# Side-chain changes in a minibinder against Hypoxic response protein 1

The target is Hypoxic response protein 1 from Clostridia.

Target sequence: MLARDIMTTNVITITPSARIYELTRLLAEKQISGVPVCDGDNHVVGIVGEADLLGLVNGHLVRDIMSQPVIGVDAEDPVEKVAAILHEKRIKRVPVYSNGRLVGIISRADIVAAMARENK

Starting binder sequence: HMSPEEEAIQAIIEELKERIISLFLSLAARGVYARLEYDGDKRILIIETFDEGGNEQVEEYAVSMTGKSEPEVLRELVAILERILKAVQ

Here is the predicted structure of the unmutated complex.
Amino acid sequence: MLARDIMTTNVITITPSARIYELTRLLAEKQISGVPVCDGDNHVVGIVGEADLLGLVNGHLVRDIMSQPVIGVDAEDPVEKVAAILHEKRIKRVPVYSNGRLVGIISRADIVAAMARENK
Amino acid sequence: HMSPEEEAIQAIIEELKERIISLFLSLAARGVYARLEYDGDKRILIIETFDEGGNEQVEEYAVSMTGKSEPEVLRELVAILERILKAVQ
């Protein structure tokens, strides 16, 4: 089972120059818990989610609360490798790349759901 | 390394943080977009709210952190956010 088999392919992103309130709106409207932060070249520069809304910073922009550096995986990576990265790096989600381009996102919830399907 | 007492306090903190996130999202569903601002000089947390157009509705909802435990600060944040949510319903 590969990263591409479990990833979310309709990847919703936000820019680093977006206001933090725009992130709150995006997460609520799309009913998602986190997104990659991308610049104008579809280059992932960070990861941001619900928990980052509690960040105590003197900034107003997504780049002021996002997590860096971004650790990603390849679409051809085994799910076991993705799970190990999420656990070892203590991160909640990773972008998925194919040929150097963002093609998906995998969360810990995606890993849990995939393992439940495999056992059933 | 945490003692059982420290584990209990941390569980309360995580529950309160989850409640605060839930309140942010409930407000957002009603067109009220909240964030926290920290004023380190005064040691206060300020709750800022914005409408759909990004206009700041500067309501002076602030929590002093001086002389308070983390659970006490978080409970005050919850209470303020619950009041804001009630007002927009």

All structures and binding effects here are computed predictions, so experimental measurements might differ.

## 1. R35K

Does R35K reduce the binder's affinity for the target? No, predicted affinity seems steady. On the binder's first strand, R35 rests against target I20 and hydrogen-bonds to target H60 and the backbone of G59. Lysine keeps these partners, though it only packs against H60. Another long, positive side chain apparently serves about as well, and the starting design remains the running best.

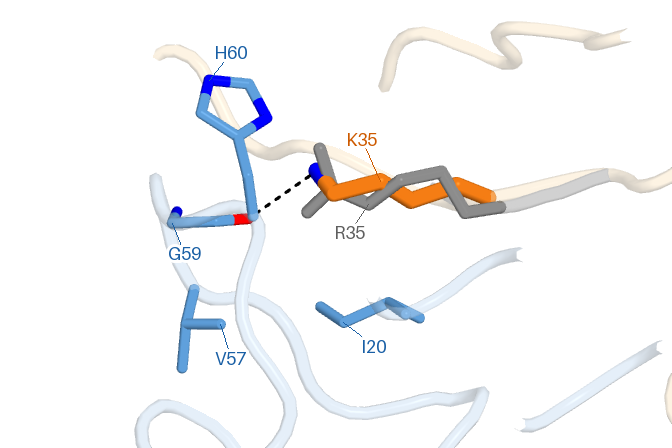
R35K beside target I20, V57, G59 and H60, with the old side chain gray, the new one orange and target residues blue. These views use one predicted model apiece and draw its polar contacts as dashes; the discussion ignores those that don't recur across predictions.

## 2. I21L

What is the effect of I21L on binding? Negative, the prediction says. I21, on the binder's first helix, lies against target E50, A51 and L54. With leucine, the binder cannot be placed reliably, so there are no new contacts to compare. Both residues are similarly hydrophobic, which suggests that shape matters here. I21 stays.

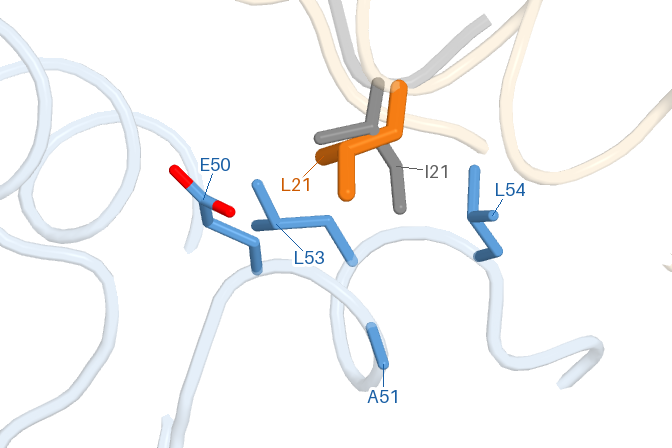
I21L with target E50, A51, L53 and L54.

## 3. E37G

Does E37G weaken or strengthen binding? It greatly strengthens predicted binding. E37, on the binder's first strand, only grazes target H60, and glycine has no lasting contact. Elsewhere, binder A34 gains a backbone hydrogen bond to target T24, while binder L25 leaves target E50.

Removing the glutamate may let the strand settle more favorably, though the contacts hardly explain so large a gain. This design becomes the running best.

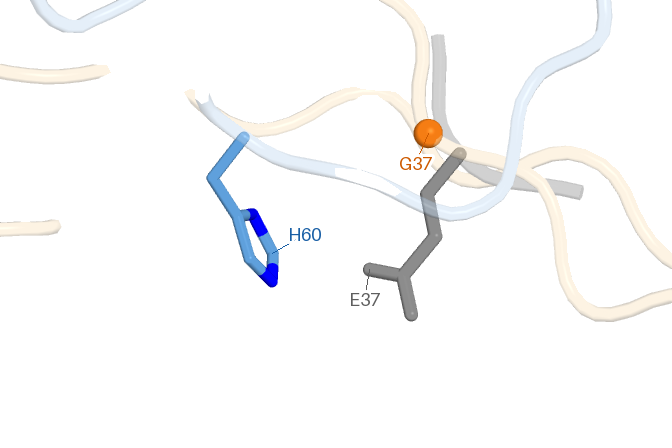
E37G beside target H60.

## 4. Y33M

How does Y33M affect the binder's recognition of the target? Predicted recognition suffers badly. Y33, on the binder's first strand, leans on target Y21 and R25, and methionine reaches both too. However, binder F24 loses target L53 and L54, and binder A34 loses its hydrogen bond, despite some new packing elsewhere. The flat ring may hold the interface in a position that a flexible chain cannot. Y33 stays.

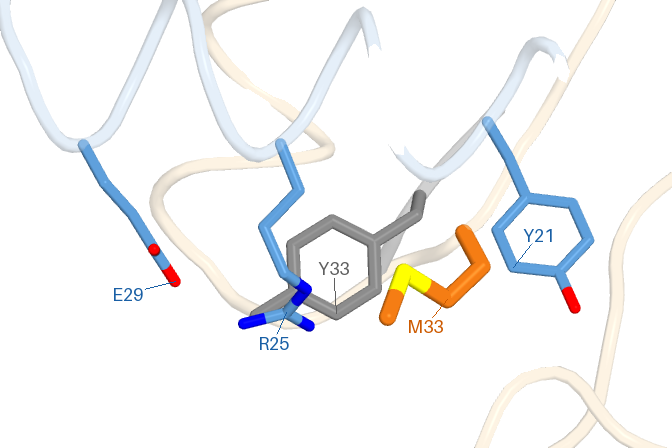
Y33M with target Y21, R25 and E29.

## 5. Y33I/L36Y

Could Y33I/L36Y cost the binder some of its grip? Yes, the modelled grip loosens sharply. In the running best, these first-strand residues meet the target at Y21 and R25 (binder Y33) and at L54 (binder L36). The new design has no dependable bound arrangement. Losing the ring at 33 or crowding position 36 could be responsible, and neither change is kept.

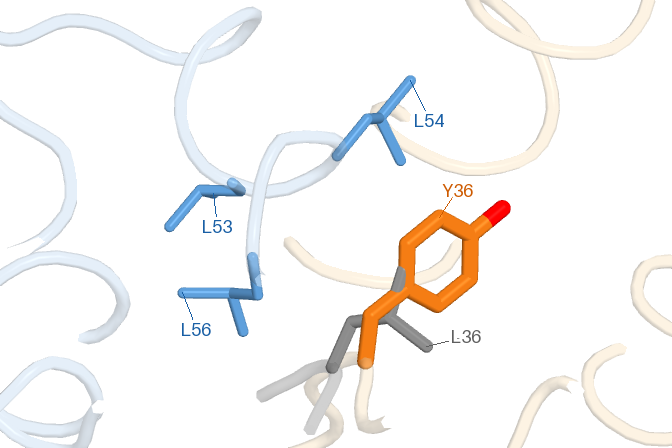
L36Y with target L53, L54 and L56.

## 6. E52R

Does E52R reduce affinity for the target? Yes, predicted affinity decreases. E52, in a binder loop, makes a salt bridge and a backbone hydrogen bond with target R25, but sits near the like-charged target E29. Arginine gives up both links and merely brushes E29, while binder F24 and A34 also lose contacts. The attraction to R25 seems to outweigh the repulsion, and E52 stays.

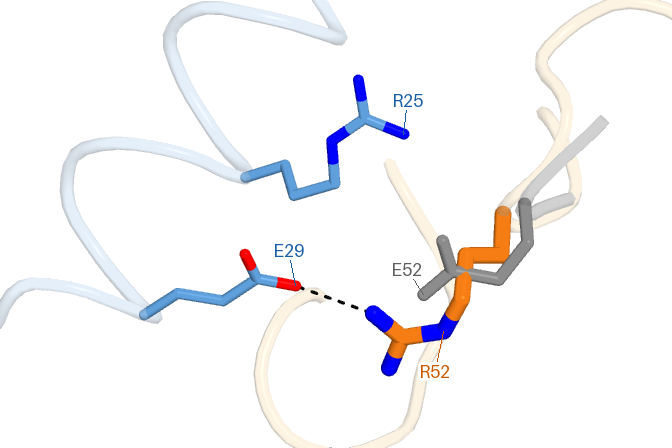
E52R with target R25 and E29.

## 7. I21L/E52W

What does I21L/E52W do to binding? Negative, and strongly so in the prediction. Beforehand, binder I21 touches target E50 and L54, and binder E52 pairs with target R25. Afterwards, the placement is too uncertain to read. I21L is already unfavorable in the starting design and tryptophan cannot form a salt bridge, so both may contribute. Both are dropped.

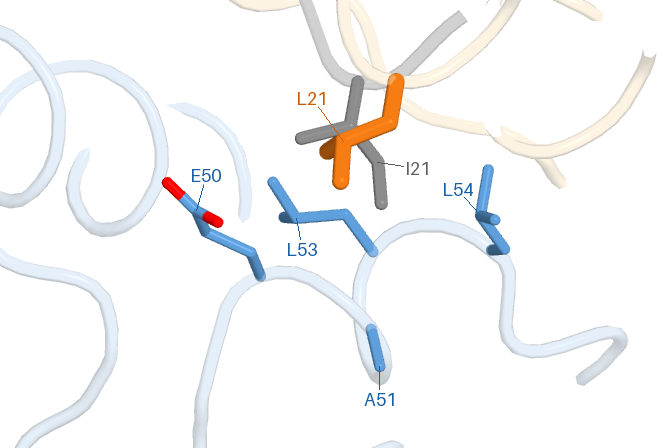
I21L shown against target E50, A51, L53 and L54.

## 8. L36T/F50Y

Does L36T/F50Y weaken or strengthen binding? It greatly weakens computed binding. Binder L36 packs against target L54, whereas the shorter, more polar threonine only skims target L53, L54 and G55. Binder Y38 also loses target L56. On the binder's second strand, either ring at position 50 meets target Y21.

Lost hydrophobic packing around position 36 is a plausible cause, but neither change is tested alone. The running best stands.

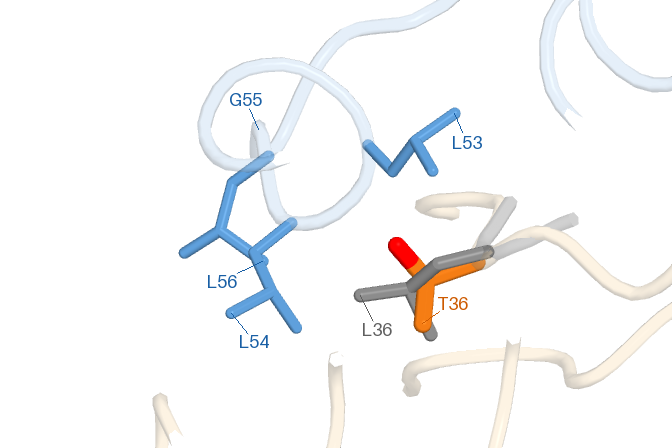
L36T with target L53, L54, G55 and L56.

## 9. E15A/I21W

What happens to recognition with E15A/I21W? It is predicted to improve. Both changes lie on the binder's first helix, where position 15 has no persistent target contact before or after. Binder I21 touches target E50 and L54, while W21 spans target L27, E50 and L53. Binder M65 also gains target L56, and binder F24 gives up L53.

The broad indole ring may cover this largely hydrophobic patch better, although helix-favoring alanine could help too. Both changes join E37G in the running best.

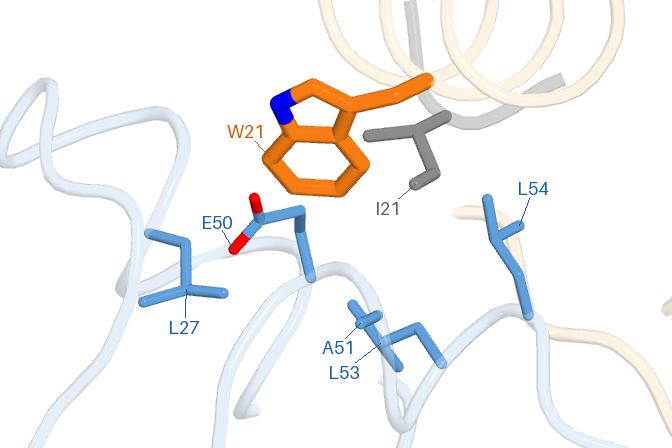
I21W with target L27, E50, A51, L53 and L54.

## 10. R43I

Could R43I cost the binder some grip? No, the predicted grip tightens. R43, on the binder's second strand, has no stable target partner, but isoleucine packs against L56 in a target loop. Binder L36 now reaches L56 too, and hydrogen bonds form from binder R35 to target H60 and, through backbone, from binder Y38 to target N58. Binder K17, A34 and L45 lose contacts.

A nonpolar neighbor for the leucine seems to seat this loop better. R43I is carried forward.

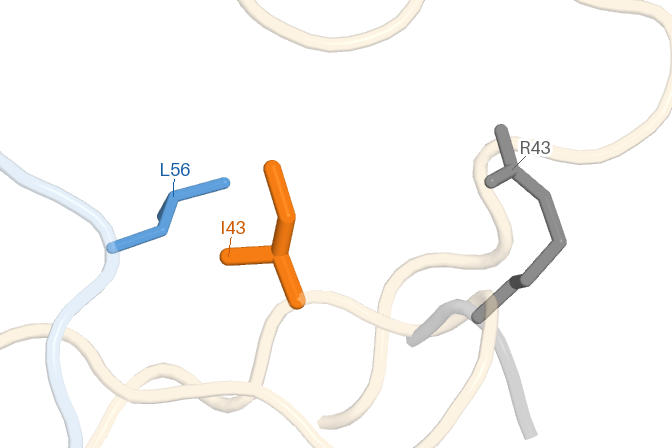
R43I beside target L56, with the old binder laid onto the new pose.

## 11. A28L/E56D

Does A28L/E56D reduce affinity? Yes, predicted affinity falls steeply. Binder A28, on the first helix, lightly touches target T24 and A28, while binder E56, on the third strand, forms a salt bridge with target R19. No trustworthy complex emerges after the changes. Leucine may be too bulky, or aspartate too short to reach, and neither is kept.

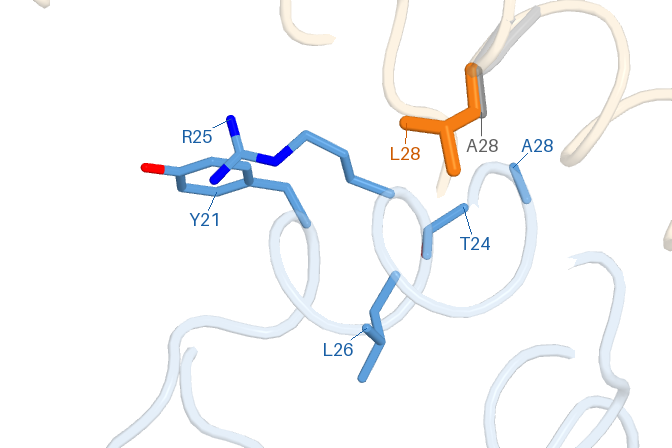
Binder A28L near target Y21, T24, R25, L26 and A28, with the variant laid onto the earlier design's pose.

## 12. A29L

What is the effect of A29L? Neutral, by prediction. A29, on the binder's first helix, makes no consistent contact, whereas leucine reaches target A28. The binder's own A28 settles against target T24, but binder R35 comes near the positive target R19. The extra packing may be worth little, or be offset by repulsion. The running best is unchanged.

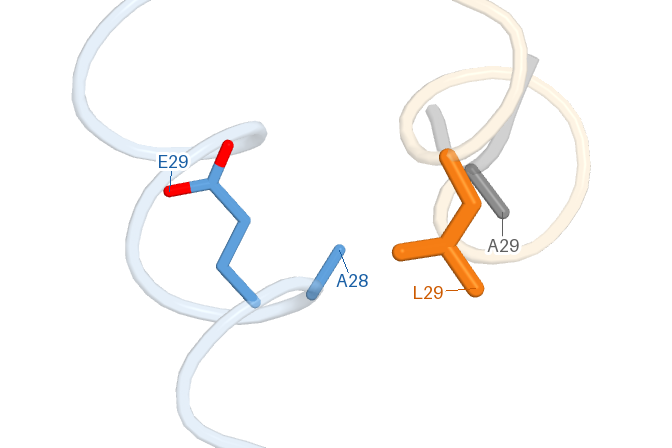
A29L with target A28 and E29.

## 13. A29L/E48L

Does A29L/E48L weaken or strengthen binding? Neither, as predicted binding holds steady. Binder L29 now lies against target A28 and E29, and neighboring helix residues add packing. On the binder's second strand, E48L exchanges a salt bridge to target R19 for contact with target Y21. More packing need not make a better design, and neither change is adopted.

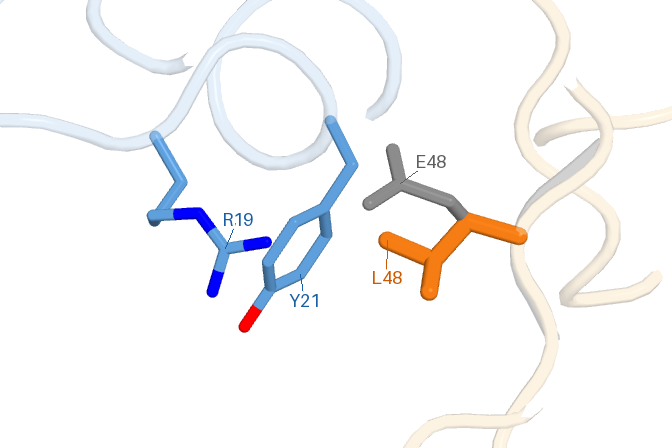
E48L with target R19 and Y21.

## 14. F50M

How well does the binder recognize the target after F50M? Modelled recognition suffers. At this second-strand position, phenylalanine and methionine both touch target Y21, so the contacts alone do not explain the loss. A rigid aromatic ring may fit against the tyrosine better than a flexible chain does. F50 stays.

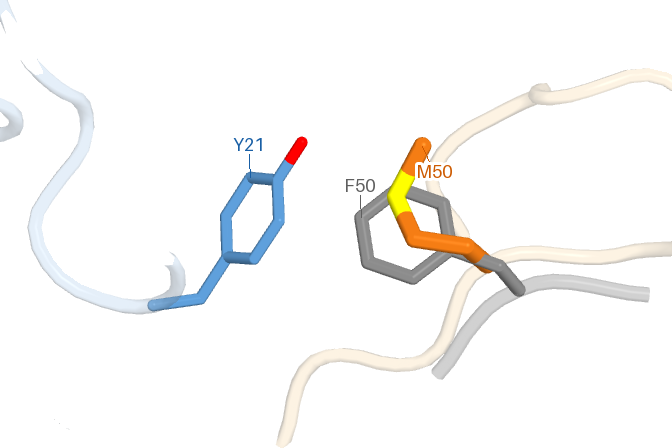
F50M beside target Y21.

## 15. E48L

Could E48L alone cost the binder some grip? No, the predicted grip stays much as before. Leucine again trades the salt bridge with target R19 for packing against target Y21, and binder R35 loses its hydrogen bond to target H60. The nonpolar gain appears to balance the polar losses, and the running best keeps E48.

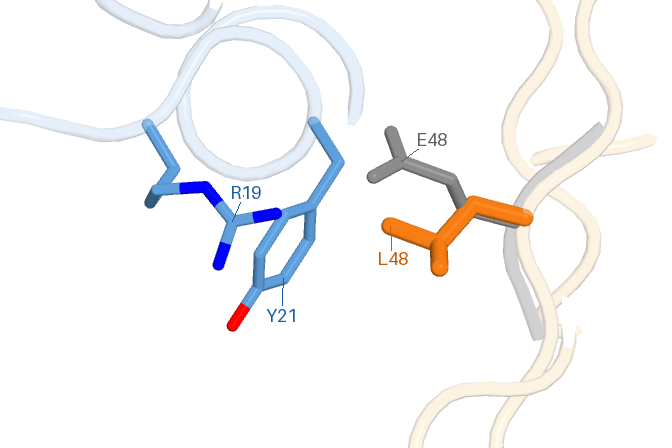
E48L shown with target R19 and Y21.

## 16. A28S

Does A28S reduce the binder's affinity? Yes, computed affinity decreases. On the binder's first helix, alanine grazes target T24 and A28, and serine adds only a faint touch of target R25. The contacts say little, but a hydroxyl may be poorly accommodated there, and serine favors helices less. The binder keeps its alanine.

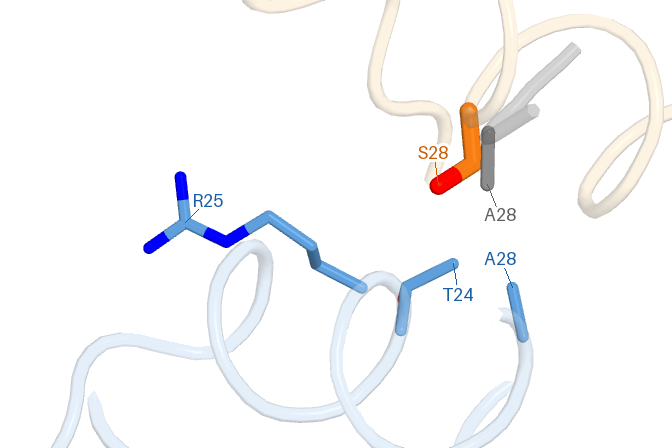
Binder A28S with target T24, R25 and A28.

## What does this target want from a binder?

The best design overall carries E15A/I21W/E37G/R43I and is predicted to bind far better than the start, with a confidently modelled interface.

Final binder sequence: HMSPEEEAIQAIIEALKERIWSLFLSLAARGVYARLGYDGDKIILIIETFDEGGNEQVEEYAVSMTGKSEPEVLRELVAILERILKAVQ

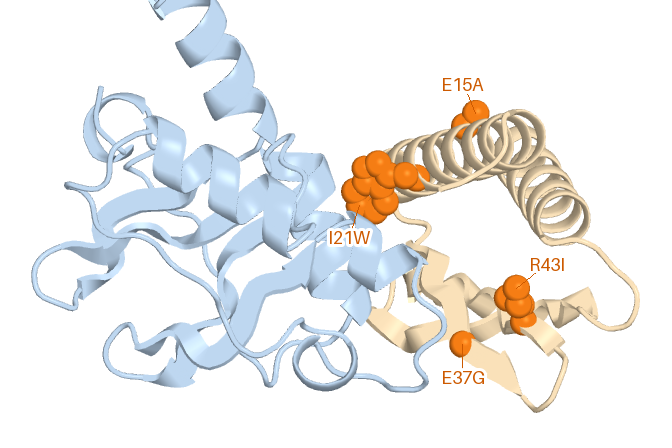
The final complex, with the target pale blue, the binder pale orange and side chains that differ from the start as orange spheres.

The predictions favor hydrophobic cover for the target's leucines. Binder W21 lies over target L27 and L53, binder I20, F24 and L36 meet target L54, and binder L36, Y38 and I43 gather around target L56. They also favor aromatic rings at binder positions 33 and 50, against target Y21, and glycine over glutamate at 37.

Among the binder's polar positions, they favor glutamate over arginine at 52 and accept arginine or lysine at 35. Binder E48 and E56 both pair with target R19, though leucine does about as well at 48.

The predictions argue against leucine at binder position 21, methionine at 33 or 50, and serine at 28. Replacing L36, enlarging binder A28 and shortening E56 also look risky, but that evidence comes only from paired changes.